# Mutating an antibody Fv against a Vibrio phage-associated protein

The surface this antibody covers is mostly helical, with nonpolar side chains lying among polar and acidic ones. It belongs to a phage-associated protein of the BcepMu gp16 family, from Vibrio.

Target sequence: MKKVTSPLSAEQFNALKSGFVKQGTSFSRWCLDHGLNRANTKSAILGSWNGPKACELRTEAVIASGIYNELI

Starting design: VH: EVQLVQSGAEVKKPGSSVKVSCKASGYTFTSYYMNWVRQAPGQGLEWMGEIYPSVGQAFYAQKFQGRVTITADKSTSTAYMELSSLRSEDTAVYYCARRSGRLLSQSYLLYWGQGTTVTVSS VL: DIQMTQSPSSLSASVGDRVTITCRISENIGNRLAWYQQKPGKAPKLLIYAADKLEDGVPSRFSGSGSGTDFTLTISSLQPEDFATYYCQHYELFPRTFGQGTKLEIK

Predicted structure:
Amino acid sequence: MKKVTSPLSAEQFNALKSGFVKQGTSFSRWCLDHGLNRANTKSAILGSWNGPKACELRTEAVIASGIYNELI
Amino acid sequence: EVQLVQSGAEVKKPGSSVKVSCKASGYTFTSYYMNWVRQAPGQGLEWMGEIYPSVGQAFYAQKFQGRVTITADKSTSTAYMELSSLRSEDTAVYYCARRSGRLLSQSYLLYWGQGTTVTVSS
Amino acid sequence: DIQMTQSPSSLSASVGDRVTITCRISENIGNRLAWYQQKPGKAPKLLIYAADKLEDGVPSRFSGSGSGTDFTLTISSLQPEDFATYYCQHYELFPRTFGQGTKLEIK
Repeated sequence: MKKVTSPLSAEQFNALKSGFVKQGTSFSRWCLDHGLNRANTKSAILGSWNGPKACELRTEAVIASGIYNELI
Repeated sequence: EVQLVQSGAEVKKPGSSVKVSCKASGYTFTSYYMNWVRQAPGQGLEWMGEIYPSVGQAFYAQKFQGRVTITADKSTSTAYMELSSLRSEDTAVYYCARRSGRLLSQSYLLYWGQGTTVTVSS
Repeated sequence: DIQMTQSPSSLSASVGDRVTITCRISENIGNRLAWYQQKPGKAPKLLIYAADKLEDGVPSRFSGSGSGTDFTLTISSLQPEDFATYYCQHYELFPRTFGQGTKLEIK
């Protein structure tokens, strides 16, 4: 598995959100269910926060949304 | 109570394939990665890969890339590991094991299946 | 891939002994290390996670320490049921890898 080290564009973030909706959930619900702060997780995904832990969190969100193979 | 129940022992010929099942109960199957770990007789533990069942995304150790396929059936809460082009060195006990938690920081293996013995002999 | 080396590969000890097993890792993994116990014919059992945290139901004679690249599992007073093989495992990077194991035998 390669980590998603580049921040997502707004279009890619929309694809991520759509990926969760296709699963019958949402980005917000996914964050809640995993004990994650939504705003902080969004910041990690979009790159406002981009340290090693942000890259890990971004990678987890990308995989969980189902867009990993499209992105990597 | 979390339970992982694996399919029974298999005897296979070289060059064939094996598909081991792992039926999960006692938790939300789609929310946790399922791992596969094998152990050859008298040898250590070897991580093969894992799958996130909600989306079917699998990851493999490079050693097994191209020969192993890990899948999940959400409707039966069952994970599968298929290993092709079997050789005698693939003789091992194959375990499924679930992550302790949902995040990478919790990705150590808390719940294990009972193991499935696969014997590859001519 | 991350290389993990356990020391010793095997050892003999008596009931009541203090036993120390080490795990050296080729890269800094922070505290993302687990220890497992395995008895013959059984699946591995989780003992320690996050390098030093004891899993529920595991006897307090087991303890873990270390961070980065050097980790230790200690059994403070060996009991008859502790004769088994012990494995370290990292969960920082992919692929996951295990140490080669340490077989602990009765003297």

All structures and effects described here come from computation, and none from experiment. Numbering runs sequentially along each chain. Each mutant is made from and compared with the incumbent, the best design so far.

## VH L103M/S107N

What happens when CDR-H3 takes a methionine and an asparagine together? The mutant ranks far worse. VH L103 lies against target H34 and L36, while VH S107 has no steady partner. The mutant cannot be placed reliably on the target, so contacts do not explain the drop.

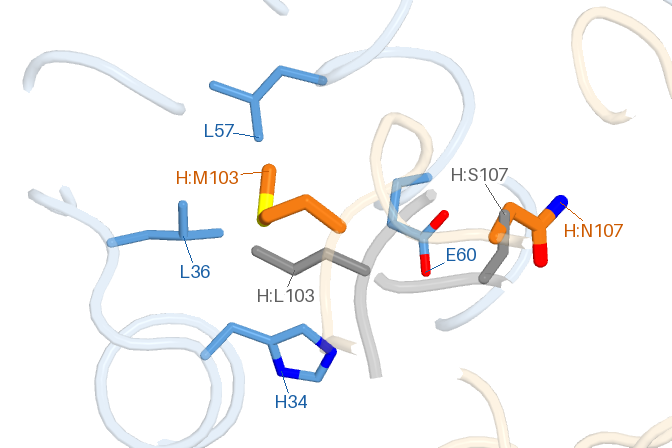
VH L103M/S107N, with old side chains in gray, new ones in orange, and target H34, L36, L57 and E60 in blue. These views use one predicted model apiece and draw its polar contacts as dashes; some don't hold up in repeat predictions, and the text doesn't count them.

## VH F59K and VL E92D

How does a lysine in CDR-H2 fare alongside a shorter acid in CDR-L3? The pair is predicted to destabilize the complex greatly. VH F59 covers target M1, I63 and Y68, and VL E92 sits near the like charge of target E56. The mutant's binding mode is uncertain, but lysine plausibly suits that nonpolar patch poorly.

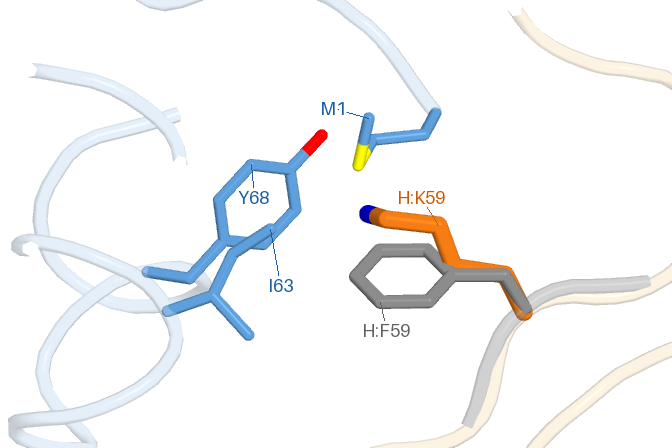
VH F59K, overlaid on the parent's pose, with target M1, I63 and Y68.

## VH Q57T/L104N

What do two small polar side chains bring? They rank far worse, with no dependable pose. In CDR-H2, VH Q57 touches target I63 and hydrogen-bonds to N69. In CDR-H3, VH L104 rests on target E56 and E60, and its backbone hydrogen-bonds to E60. Disturbing either site could be responsible.

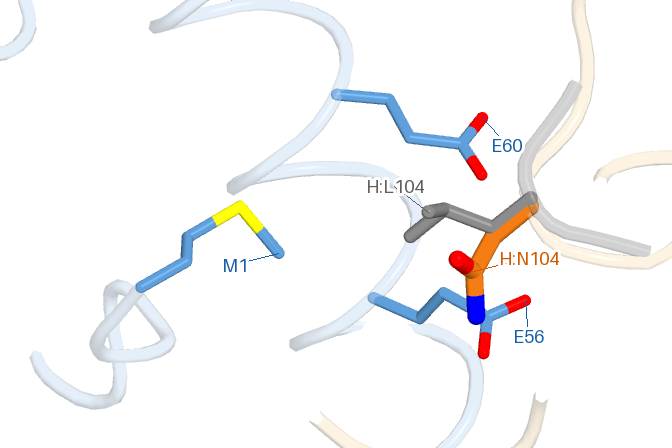
VH L104N, overlaid on the parent's pose, with target M1, E56 and E60.

## VH Y52E

What follows when a CDR-H2 tyrosine becomes glutamate? This mutant ranks worse. VH Y52 lies on target A64, whose methyl group offers nothing to a charge. That mismatch is a likely cause, though the mutant's placement is unresolved.

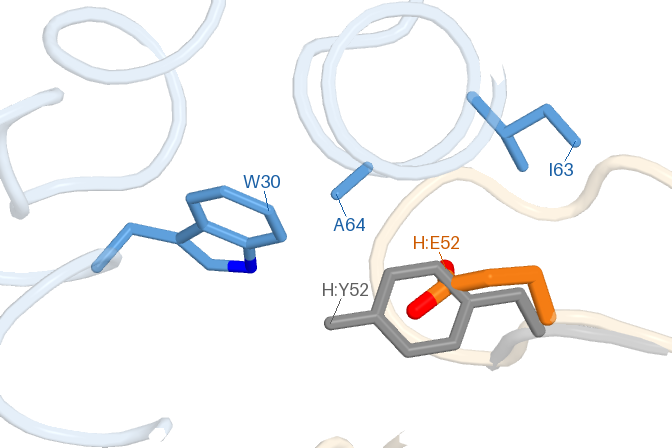
VH Y52E, overlaid on the parent's pose, with target W30, I63 and A64.

## VH V55Q and VL F94V

What if one side chain grows in CDR-H2 while another shrinks in CDR-L3? Strong destabilization is predicted. VH V55 meets target Q23 and G66, and VL F94 meets target M1. Both mutations reduce nonpolar character or bulk, which may matter, but there is no trustworthy pose to check.

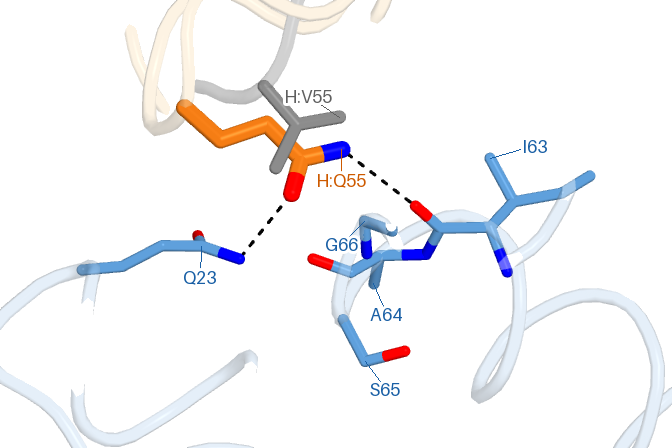
VH V55Q with target Q23, I63, A64, S65 and G66.

## VH V55H

How does histidine alone do at that CDR-H2 position? It ranks worse. VH H55 keeps valine's partners, adds target A64 and hydrogen-bonds to the I63 backbone. VH Q57 gains packing and a hydrogen bond at target G66, and VL E92 a salt bridge to target K3.

However, VH Q57, F59 and L104 lose their packing against target I63, Y68 and E56, respectively. The new bonds apparently fail to repay that loss.

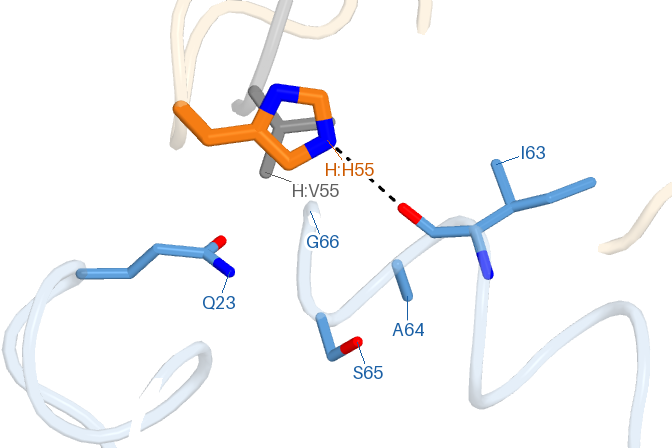
VH V55H with target Q23, I63, A64, S65 and G66.

## VH F59S and VL F94W

What comes of removing one aromatic ring and enlarging another? The result ranks far worse and has no well-defined pose. Both phenylalanines touch target M1, but VH F59 also reaches target I63 and Y68, coverage that serine is unlikely to supply. The tryptophan's own effect is unknown.

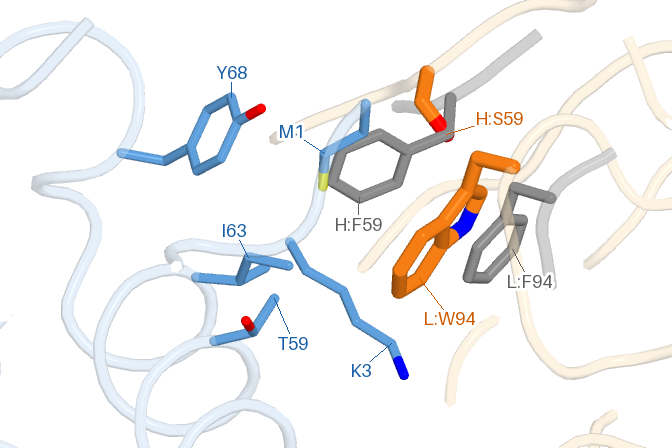
VL F94W and VH F59S with target M1, K3, T59, I63 and Y68.

## VH Q57Y/L104V

Where do tyrosine in CDR-H2 and valine in CDR-H3 lead? They are predicted to destabilize the complex severely. Tyrosine may forfeit glutamine's hydrogen bond to target N69, and valine may fall short of target E56 and E60. The modelled placement is too uncertain to confirm either idea.

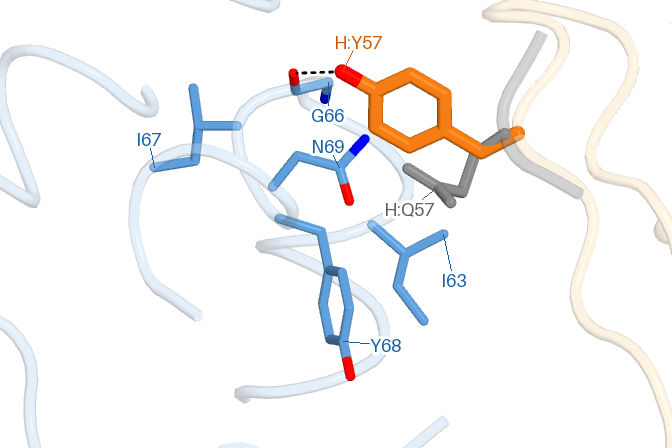
VH Q57Y with target I63, G66, I67, Y68 and N69.

## VH Y52A/L104P

How does the interface respond to alanine and proline? The mutant ranks far worse, without a clear binding mode. Alanine removes the ring over target A64. Proline restricts the backbone and lacks an amide hydrogen, so it could break the bond from VH L104 to target E60.

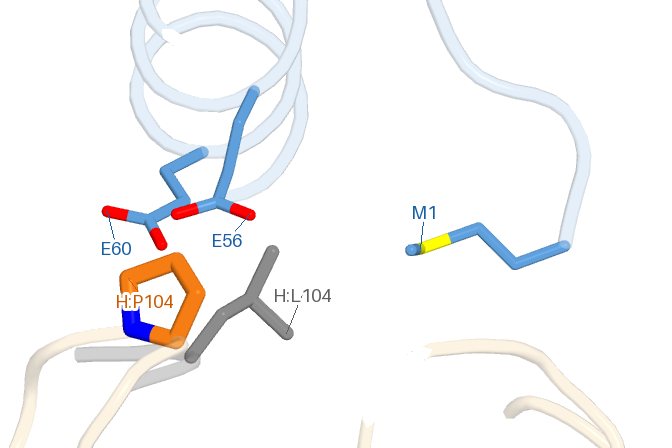
VH L104P, overlaid on the parent's pose, with target M1, E56 and E60.

## VH F59L/R102H

What about leucine in CDR-H2 with histidine in CDR-H3? A large destabilization is predicted. VH R102 leans on target H34 and hydrogen-bonds to the D33 backbone, while leucine would offer less surface than VH F59 to target M1, I63 and Y68. The pose is unreliable, and neither mutation can be singled out.

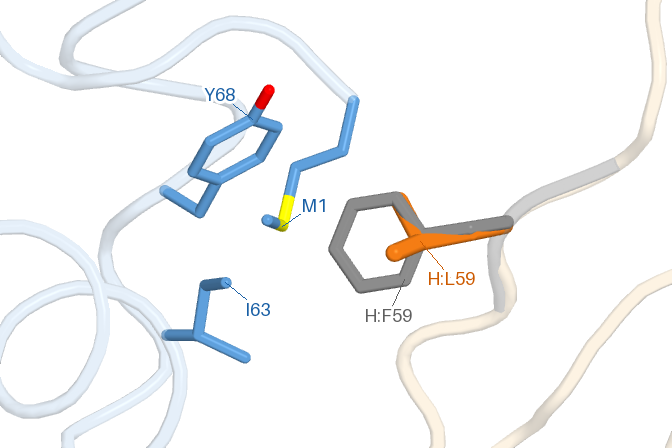
VH F59L, overlaid on the parent's pose, with target M1, I63 and Y68.

## VH Q57R/L104V

How does the CDR-H3 valine fare when paired with arginine? This combination also ranks far worse, leaving the starting design as the incumbent. Its contacts cannot be assigned. Poorer packing at target E56 and E60 would fit both valine mutants, but both also replace VH Q57.

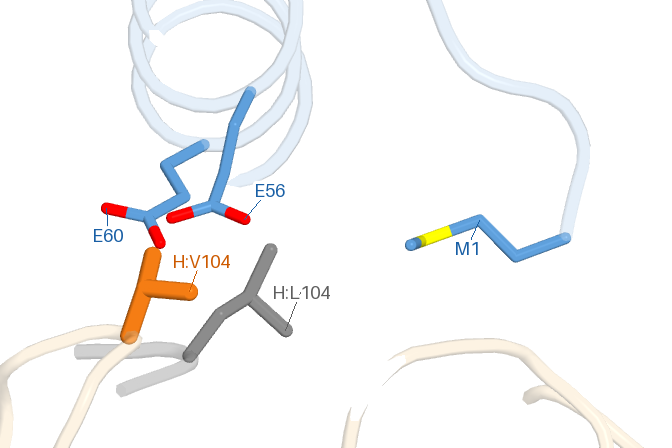
VH L104V, overlaid on the parent's pose, with target M1, E56 and E60.

## VH L103M/Y108R

What if the CDR-H3 methionine returns with an arginine further along the loop? The mutant ranks better and becomes the incumbent. VH M103 keeps target H34 and L36 and also reaches E60, perhaps through its longer, flexible chain. VH position 108 has no steady target contact before or after.

Neither mutation is tested alone, so the credit cannot be divided. Comparison with VH L103M/S107N shows how much the accompanying mutation can matter.

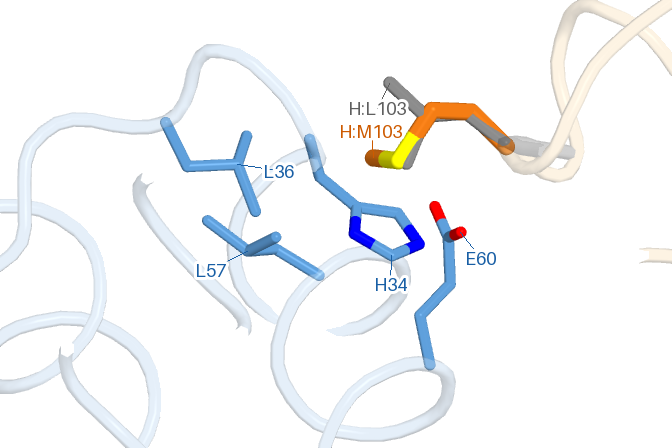
VH L103M with target H34, L36, L57 and E60.

## VH R102F

What does exchanging a CDR-H3 charge for an aromatic ring do? It is predicted to stabilize the complex, and is carried forward. VH F102 gives up the hydrogen bond to target D33, keeps H34 and adds W30, E60 and A64. VH M103 now touches target W30 too. Broad packing seems more valuable here than arginine's polar contact.

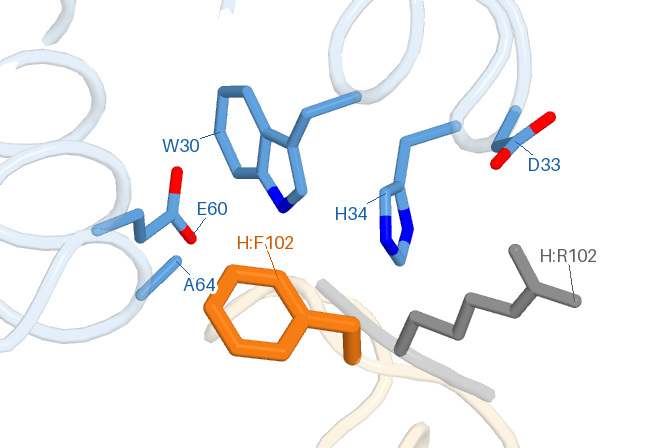
VH R102F with target W30, D33, H34, E60 and A64.

## VH F59I

How does isoleucine compare with phenylalanine in CDR-H2? It ranks far worse. VH I59 retains target M1 but loses I63 and Y68. VH V55 also leaves target Q23, and VH Q57 loses target I63 and N69. Hydrophobicity alone appears insufficient, and the ring's reach may help seat the whole loop.

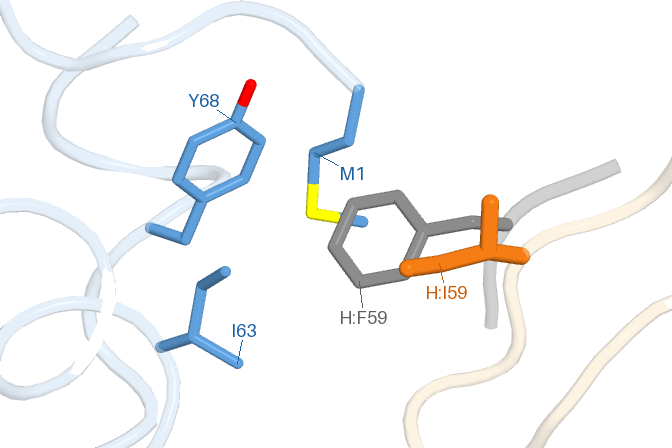
VH F59I with target M1, I63 and Y68.

## VH Y33F/S107N

What happens when CDR-H1 loses a hydroxyl and the CDR-H3 asparagine returns? The pair ranks better, giving a new incumbent. VH Y33 only grazes target M1 and I63, whereas VH F33 settles against target I63, plausibly a better nonpolar match. VH F102 gains target I63 as well.

Meanwhile, VH Q57 leaves target I63, VH M103 leaves target W30, and VL E92 approaches the like charge of target E56. VH N107, like the serine, makes no steady contact, and its share in the outcome is unknown.

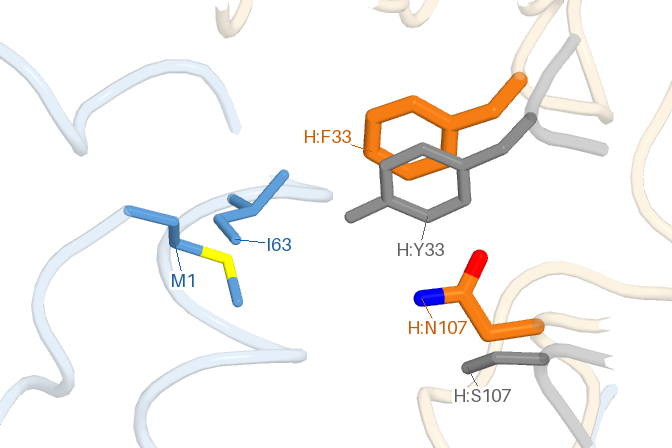
VH Y33F/S107N with target M1 and I63.

## VH Y52M

What does a flexible nonpolar chain do in place of the CDR-H2 tyrosine? It is predicted to destabilize the complex. VH M52 loses target A64 and finds no steady replacement. VH F33 loses target I63, and VH S54 its hydrogen bond to target Q23, suggesting that the tyrosine also positions its neighbors.

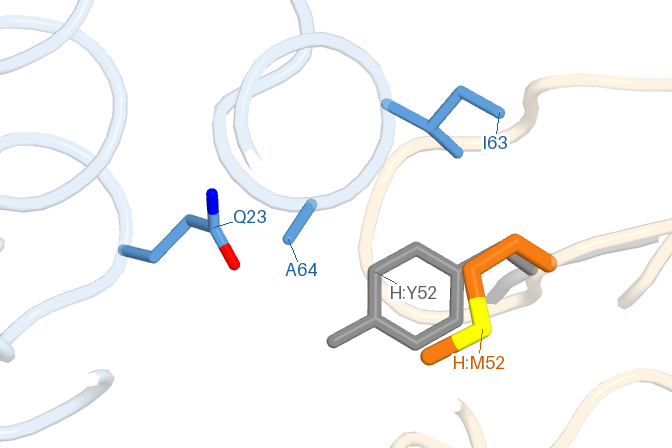
VH Y52M with target Q23, I63 and A64.

## VH Y52I/M103F

How does isoleucine there combine with another ring in CDR-H3? The mutant ranks far worse. VH F103 adds target W30 to methionine's contacts, but VH I52 leaves target A64 and only brushes I63. VH F33 and F102 both lose target I63, and the bond from VH S54 to target Q23 disappears. The resemblance to VH Y52M points toward the missing tyrosine, though VH M103F may contribute.

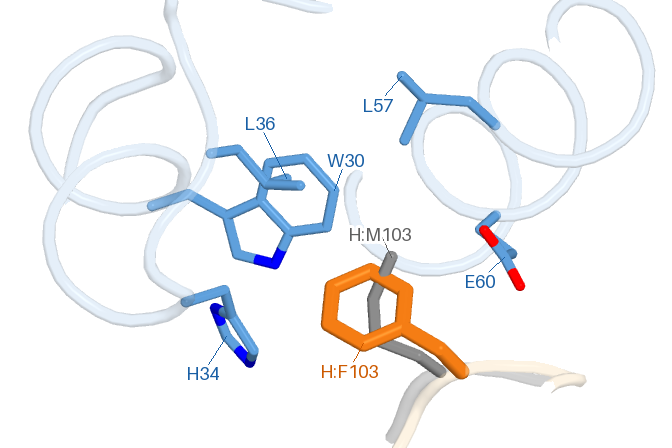
VH M103F with target W30, H34, L36, L57 and E60.

## VH Y33F/R102F/L103M/S107N/Y108R

The best design overall carries these mutations, with VL unchanged. It ranks far better than the start, and its interface is predicted with confidence.

Final design: VH: EVQLVQSGAEVKKPGSSVKVSCKASGYTFTSYFMNWVRQAPGQGLEWMGEIYPSVGQAFYAQKFQGRVTITADKSTSTAYMELSSLRSEDTAVYYCARRSGFMLSQNRLLYWGQGTTVTVSS VL: DIQMTQSPSSLSASVGDRVTITCRISENIGNRLAWYQQKPGKAPKLLIYAADKLEDGVPSRFSGSGSGTDFTLTISSLQPEDFATYYCQHYELFPRTFGQGTKLEIK

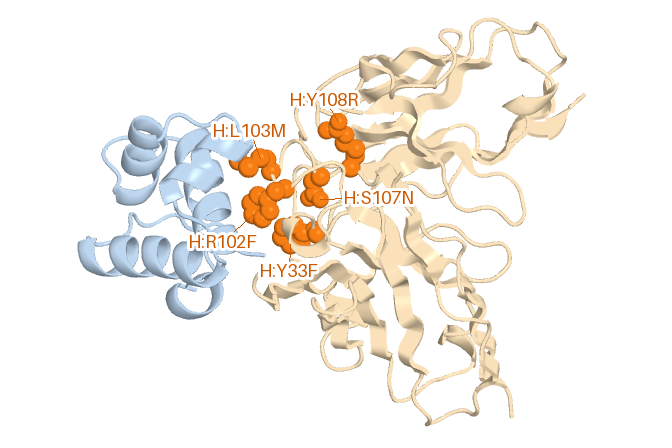
The whole final complex, with the target in pale blue, the binder in pale orange and side chains that differ from the start as orange spheres.

The predictions favor aromatic rings over the target's nonpolar surface: VH F59 on target M1, I63 and Y68, VH Y52 on target A64, and VH F102 on target W30, E60, I63 and A64. VH F33 at target I63 and a flexible VH M103 at target H34, L36 and E60 are favored too, although their support comes from paired mutations.

Around these, the predictions favor keeping a compact VH V55 and the hydrogen bonds from VH S54 and Q57 to target Q23 and N69. Nonpolar VH L104 and VL F94 also look worth keeping, though like VH Q57 they are only changed in pairs. VL R32 retains an untested salt bridge to target E56. The changes to avoid are removing the rings at VH 52 or 59 and gaining polar contacts at the cost of existing packing.